Biochemist: The target is a DUF6984 domain-containing protein from Burkholderiaceae.

Target sequence: MIQILAEERKKLLRRMGELGNFPSIKLVLDENLIVEDLNDGGMGSFKIILPLEYQGKNTGQSAIDVVSEDVDGVMLIASLFLNERGFPCEVDIWKVDFSTLVRLPTTWELANFPRFPGSGTGENSC

Starting minibinder: MEKVRDPKKFERAMEFIKKIKDMGDDEALRALRSEVEYALENASEEDKEVLESMIEFLDELLQ

Here is the predicted structure of the unmutated complex.
Amino acid sequence: MIQILAEERKKLLRRMGELGNFPSIKLVLDENLIVEDLNDGGMGSFKIILPLEYQGKNTGQSAIDVVSEDVDGVMLIASLFLNERGFPCEVDIWKVDFSTLVRLPTTWELANFPRFPGSGTGENSC
Amino acid sequence: MEKVRDPKKFERAMEFIKKIKDMGDDEALRALRSEVEYALENASEEDKEVLESMIEFLDELLQ
Repeated sequence: MIQILAEERKKLLRRMGELGNFPSIKLVLDENLIVEDLNDGGMGSFKIILPLEYQGKNTGQSAIDVVSEDVDGVMLIASLFLNERGFPCEVDIWKVDFSTLVRLPTTWELANFPRFPGSGTGENSC
Repeated sequence: MEKVRDPKKFERAMEFIKKIKDMGDDEALRALRSEVEYALENASEEDKEVLESMIEFLDELLQ
């Protein structure tokens, strides 16, 4: 489905740009970005349809991976893909039990900092 | 609703896991393994096969 970038997805992109120091993300977030949902079993992955001047070939390698938790306590991994020009073109979201995303969280941290083995603990939701 | 098994999603998950291994962060791999094990305990029979396959892959990398 093609739609306008929702606020929760915008917060995710902004956080990835902050954590990975990708200033190109802030630049394109000033635009009216259009996204297309990917057919991934409802985990919330999306493609970013950039304005022509920013378009380029997807590199196929994630630039940063961040972790959060769905409201059912299951871990989520979000991976940002940049195109060859350095602009964001895809976000892949993997819910680790492969179930459908319930609600996209608003807080994300680097995937290299798991909290505790076996806990899956997130802090309180809003 | 019937859950769609997306083999591309599984491949992307494996790519992420390999990336963590290539970075040498075995602690992150062990933490991820624990999260998958937790998910397996609550999984439907349909999902258990995918999750068990992922645990086998993680164990191969952690050898």

Structural biologist: All structures and outcomes here are computed, not measured.

Biochemist: In the first trial, how does K to N at binder position 9 look for binding?

Structural biologist: Poor; predicted binding deteriorates. K9, on the first helix, packs against the target's D40, M43, W94 and F98, forms salt bridges with D40 and D92, and hydrogen-bonds to S45 and the I93 backbone. Short, polar asparagine probably cannot replace that, and the variant has no reliable docked position.

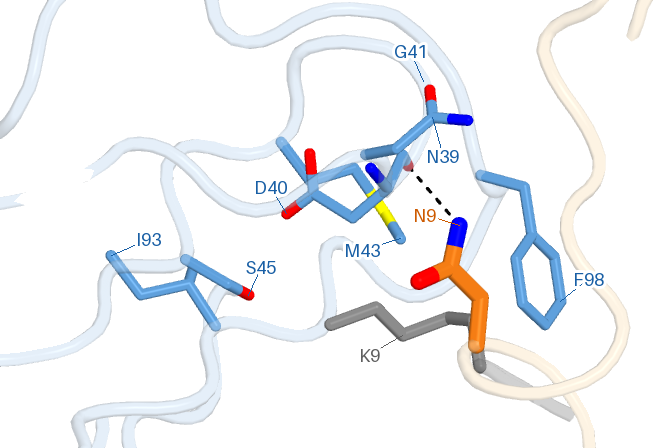
K to N at position 9 near target D40, M43 and F98, with the old side chain gray, the new one orange and target residues blue. In every panel, a dashed line is a polar contact in that particular model; a bond that most other predictions lack is treated as absent in the text.

Biochemist: Does K to V at position 9 strengthen binding?

Structural biologist: No, predicted binding stays about the same, so we keep lysine. Valine still packs against target D40 and F98, though the salt bridges and hydrogen bonds go, as does binder D6's contact with D40. That suggests nonpolar packing matters more here than charge.

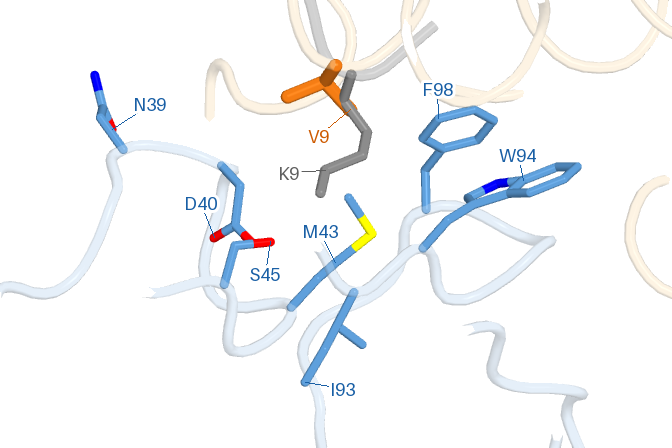
K to V at position 9, near target D40, M43 and F98.

Biochemist: Does the variant with A to W at position 13 bind more tightly?

Structural biologist: No; binding is predicted to be weaker. A13, on the first helix, rests against target W94. Tryptophan yields no dependable pose, probably because the space suits only a small side chain.

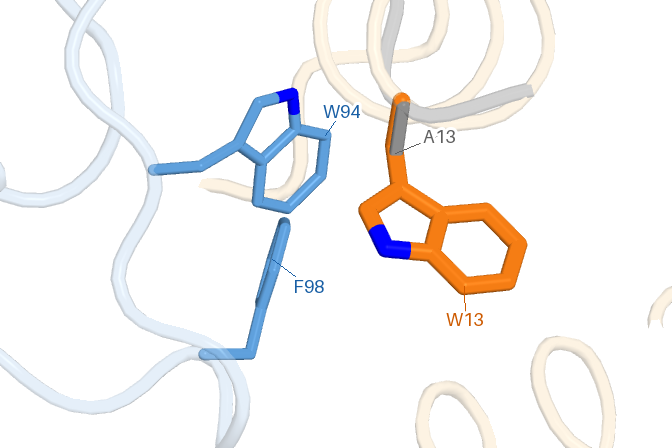
A to W at position 13, near target W94 and F98.

Biochemist: Does L to Q at position 32 improve or worsen binding?

Structural biologist: It worsens it greatly, by prediction. L32, on the second helix, packs against target W94. With glutamine the placement becomes uncertain; a polar amide is likely a poor substitute for leucine against that ring.

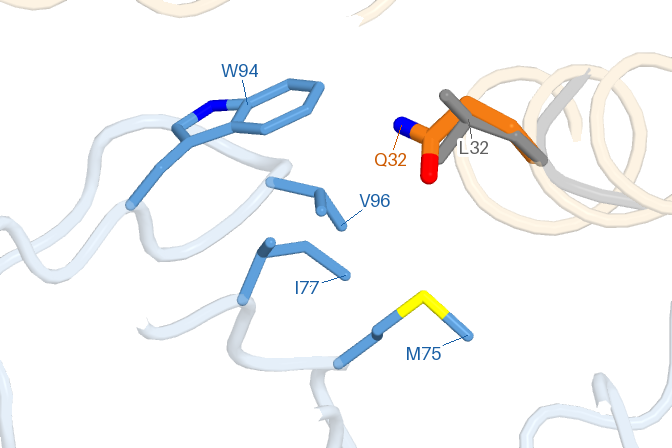
L to Q at position 32, laid onto the earlier design's pose, near target W94 and V96.

Biochemist: Does K to G at position 9 bring stronger binding?

Structural biologist: No, modelled binding weakens, and no trustworthy pose emerges. Glycine offers neither lysine's polar contacts nor the packing valine retains, and it may also loosen the helix.

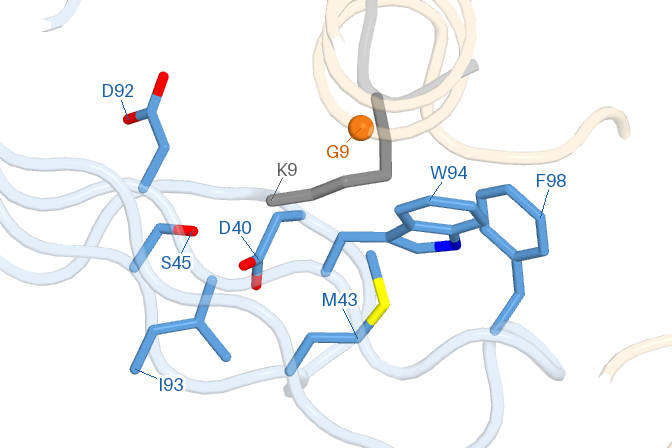
K to G at position 9, near target D40, D92 and F98.

Biochemist: What happens to binding with A to F at position 28?

Structural biologist: Predicted binding increases greatly, and this becomes the current lead. A28, on the second helix, has no consistent target contact, whereas phenylalanine reaches target M75. The ring plausibly covers nonpolar surface that alanine leaves exposed.

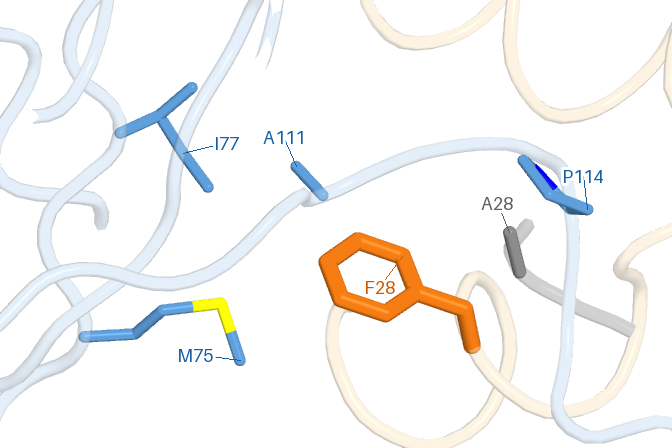
A to F at position 28, near target M75 and I77.

Biochemist: How does F to V at position 28 look?

Structural biologist: Very poor; computed binding falls far below the current lead's. Valine touches target P114 instead of M75. It probably lacks the ring's reach, and its branching near the backbone is less suited to a helix.

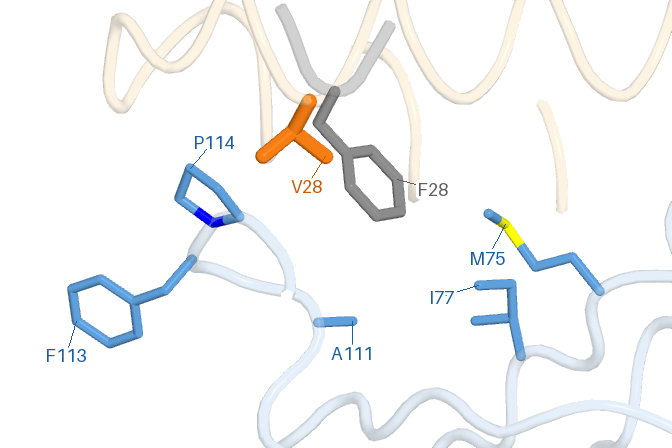
F to V at position 28, near target M75 and P114.

Biochemist: With F28 in place, does L to Q at position 32 strengthen binding?

Structural biologist: No, predicted binding gets much weaker. Leucine here packs against target W94 and V96. Glutamine touches both, plus M75, so contact alone is apparently insufficient: burying an amide among nonpolar groups is likely costly.

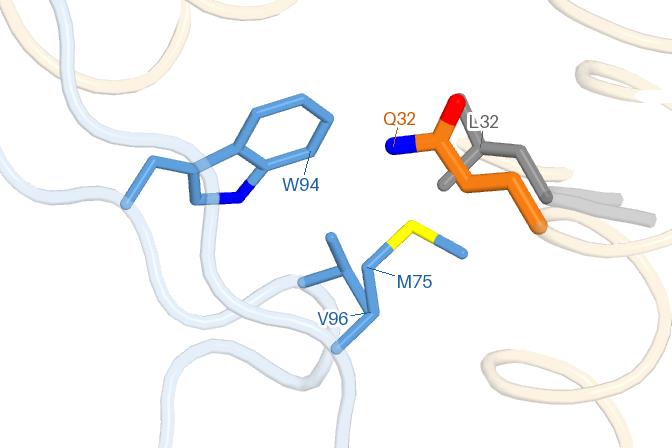
L to Q at position 32, near target M75, W94 and V96.

Biochemist: Do F to L at position 16 and M to E at position 23 together give tighter binding?

Structural biologist: No, modelled binding is essentially unchanged, and neither is kept. Both are on the first helix. L16 retains phenylalanine's contacts with target D65, I77 and W94 but loses A111. M23 packs against target F113, while glutamate puts negative charge near D65. Elsewhere, binder F10, E27 and F28 gain contacts with target F98, F113 and I77 respectively, and binder R12 stops packing against D92. Gains may offset losses, but the substitutions cannot be judged separately.

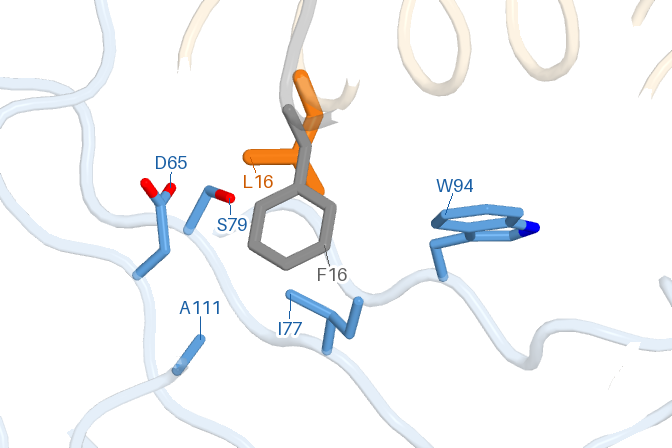
F to L at position 16, near target D65, I77, W94 and A111.

Biochemist: Does E to D at position 27 help or hurt?

Structural biologist: Neither; the prediction looks neutral, so glutamate stays. This second-helix position has no persistent target contact with either residue, and the charge is the same.

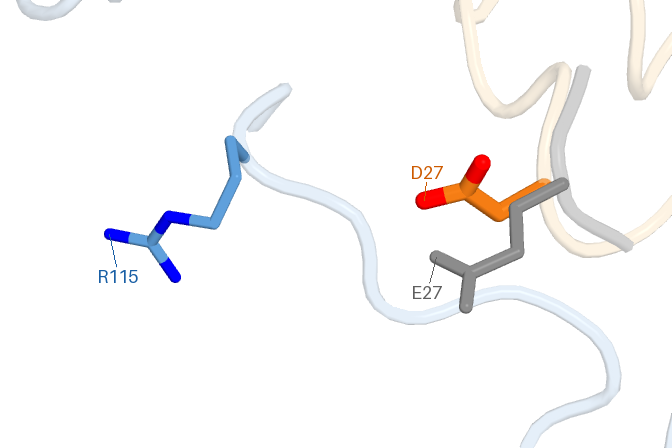
E to D at position 27, near target R115.

Biochemist: Does E to L at position 2 bring stronger binding than the current lead's?

Structural biologist: Yes, stronger binding is predicted, and L2 joins the current lead. Neither residue makes a lasting target contact from this N-terminal loop, so the contacts don't explain the gain.

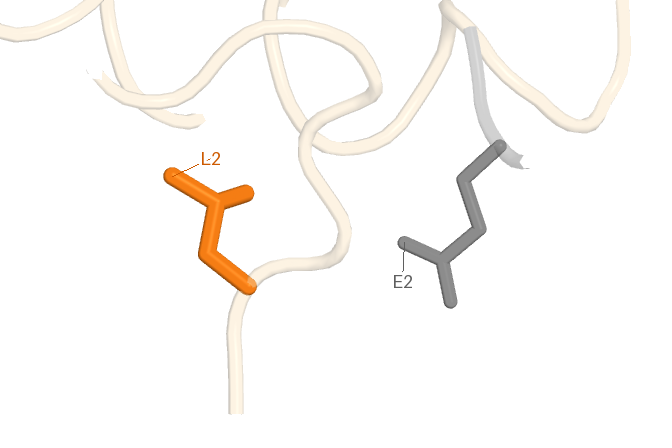
E to L at position 2, with the old binder laid onto the new pose and no target residue close enough to draw.

Biochemist: What happens with R to K at position 12 plus L to Q at position 32?

Structural biologist: Expected binding decreases sharply. R12, on the first helix, packs against target F81 and D92 and forms salt bridges with E90 and D92, while L32 meets W94 and V96. The variant has no reliable pose. Glutamine at 32 could account for this alone, so lysine's effect remains unknown.

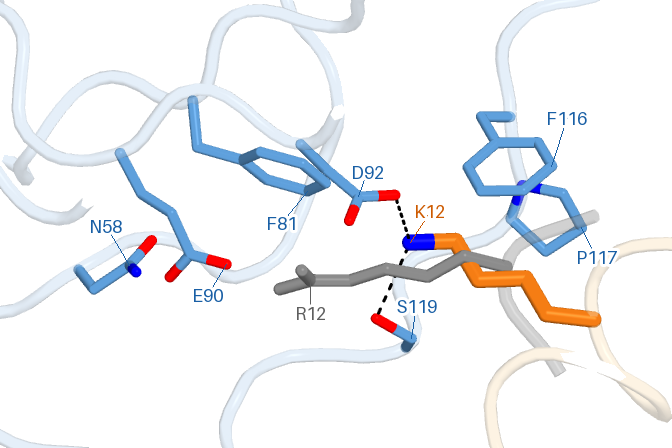
R to K at position 12, near target F81, E90 and D92.

Biochemist: How does F to I at position 28 look?

Structural biologist: Very poor; predicted binding deteriorates steeply. Phenylalanine in the current lead packs against target V67 and M75, whereas isoleucine lies against A111, N112 and F113. Taken with valine, this suggests that being hydrophobic is not enough, and that the ring's size or shape matters.

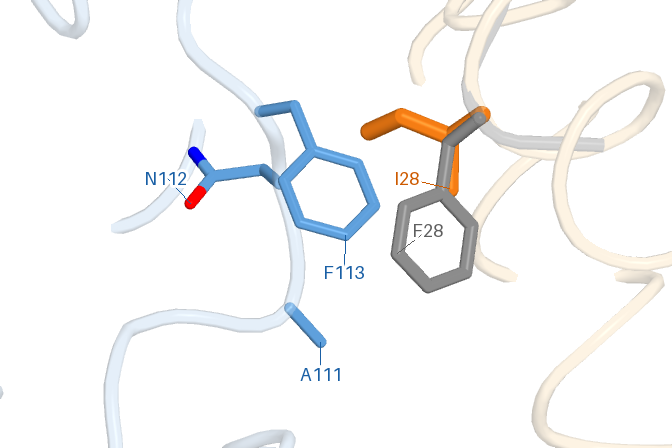
F to I at position 28, with the old binder laid onto the new pose, near target A111, N112 and F113.

Biochemist: Do D to H at position 47 and M to I at position 54 strengthen binding?

Structural biologist: Yes, they strengthen predicted binding, and both enter the current lead. On the third helix, D47 only grazes target D97 and F98, while histidine packs against F98 and hydrogen-bonds to its backbone. Removing an acid near D97 may also help. I54 meets target W94 and F98, just as methionine does. The new contacts are histidine's, but the credit belongs to the pair.

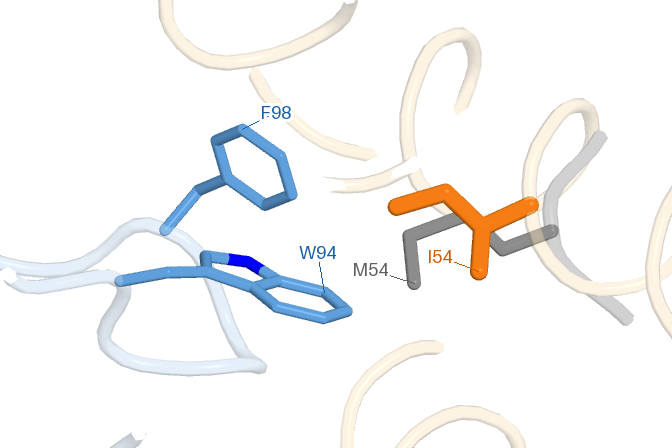
M to I at position 54, near target W94 and F98.

Biochemist: Does the variant with I to F at position 20 bind more tightly?

Structural biologist: No; computed binding is weaker. I20, on the first helix, only brushes target A111 and N112. Phenylalanine packs against D65 and A111, but binder F16 loses target W94 and A111, and binder L32 loses V96. The bulkier ring seems to disturb its neighbors' packing.

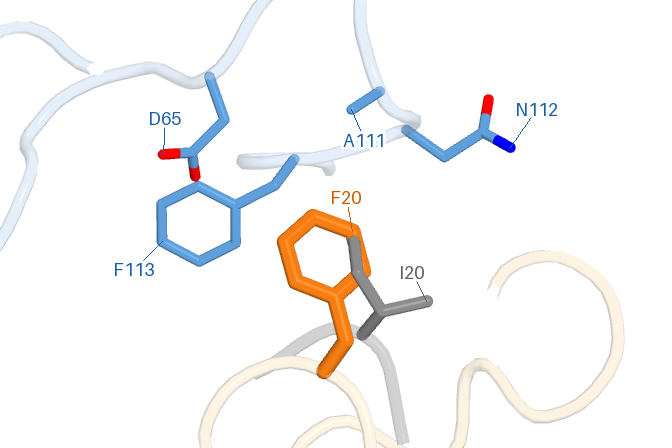
I to F at position 20, near target D65, A111 and N112.

Biochemist: Does I to L at position 20 improve or worsen binding?

Structural biologist: Neither; it looks neutral in the predictions, so isoleucine stays. Leucine only skims target A111, and binder F28 picks up contact with M75. A side chain of the same size seems to fit without crowding.

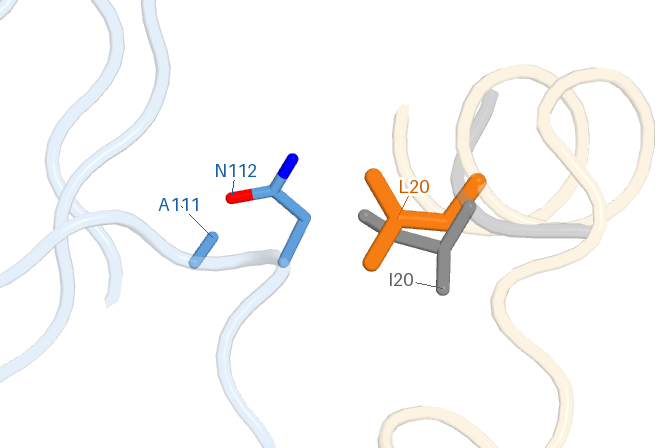
I to L at position 20, near target A111 and N112.

Biochemist: Do I to F at position 20 and F to I at position 28 together bring stronger binding?

Structural biologist: No, predicted binding weakens greatly. F20 packs against target D65, and binder F16 again loses W94. F28 in the current lead lies against target R115, while isoleucine hardly reaches A111. Each substitution is unfavorable alone, and a ring at 20 apparently cannot replace the one at 28.

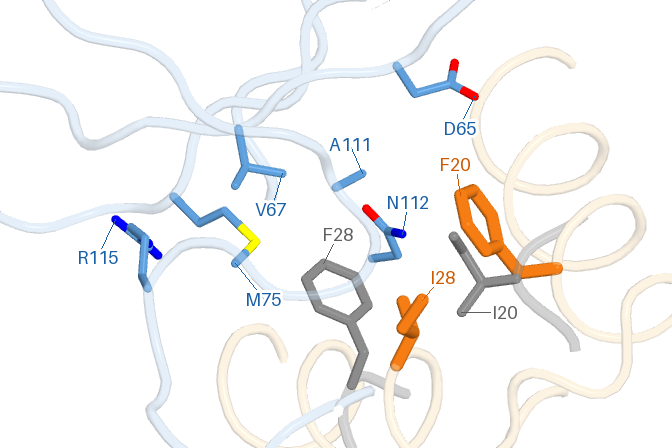
F to I at position 28 and I to F at position 20, near target D65, M75, A111 and R115.

Biochemist: Which design comes out best overall?

Structural biologist: The one carrying L2, F28, H47 and I54. It has a confidently modelled interface and is predicted to bind far better than the starting design.

Final sequence: MLKVRDPKKFERAMEFIKKIKDMGDDEFLRALRSEVEYALENASEEHKEVLESIIEFLDELLQ

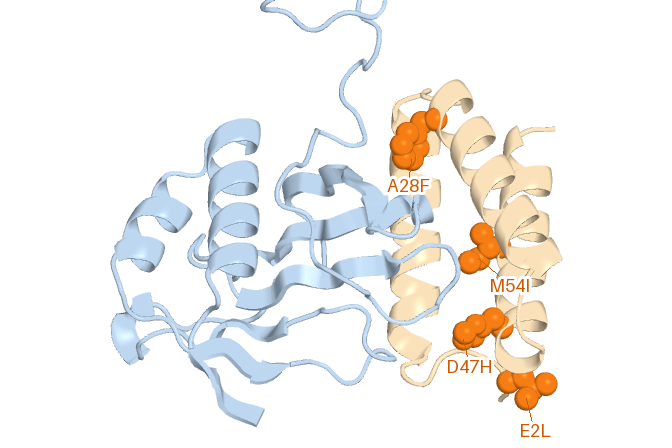
The final complex, with the target pale blue, the binder pale orange and side chains that differ from the start as orange spheres.

Biochemist: So what does this target want from a binder?

Structural biologist: The predictions favor nonpolar cover for target W94 and F98. Binder A13, F16, L32 and I54 meet W94, while V4, H47, V50, L51 and I54 meet F98. Position 13 seems to need a small side chain, and 32 a hydrophobic one. Phenylalanine at 28 gives the largest gain, although its partner shifts between models, from target M75 to R115 in the final complex.

Binder K9, R12 and K19 pair with the target's acidic D40, D92, E90 and D65, though valine serves about as well at 9. Position 20 favors isoleucine or leucine. H47 and I54 are favored as a pair, and L2 for reasons unclear.

The predictions argue against asparagine or glycine at 9, tryptophan at 13, phenylalanine at 20, valine or isoleucine at 28, and glutamine at 32.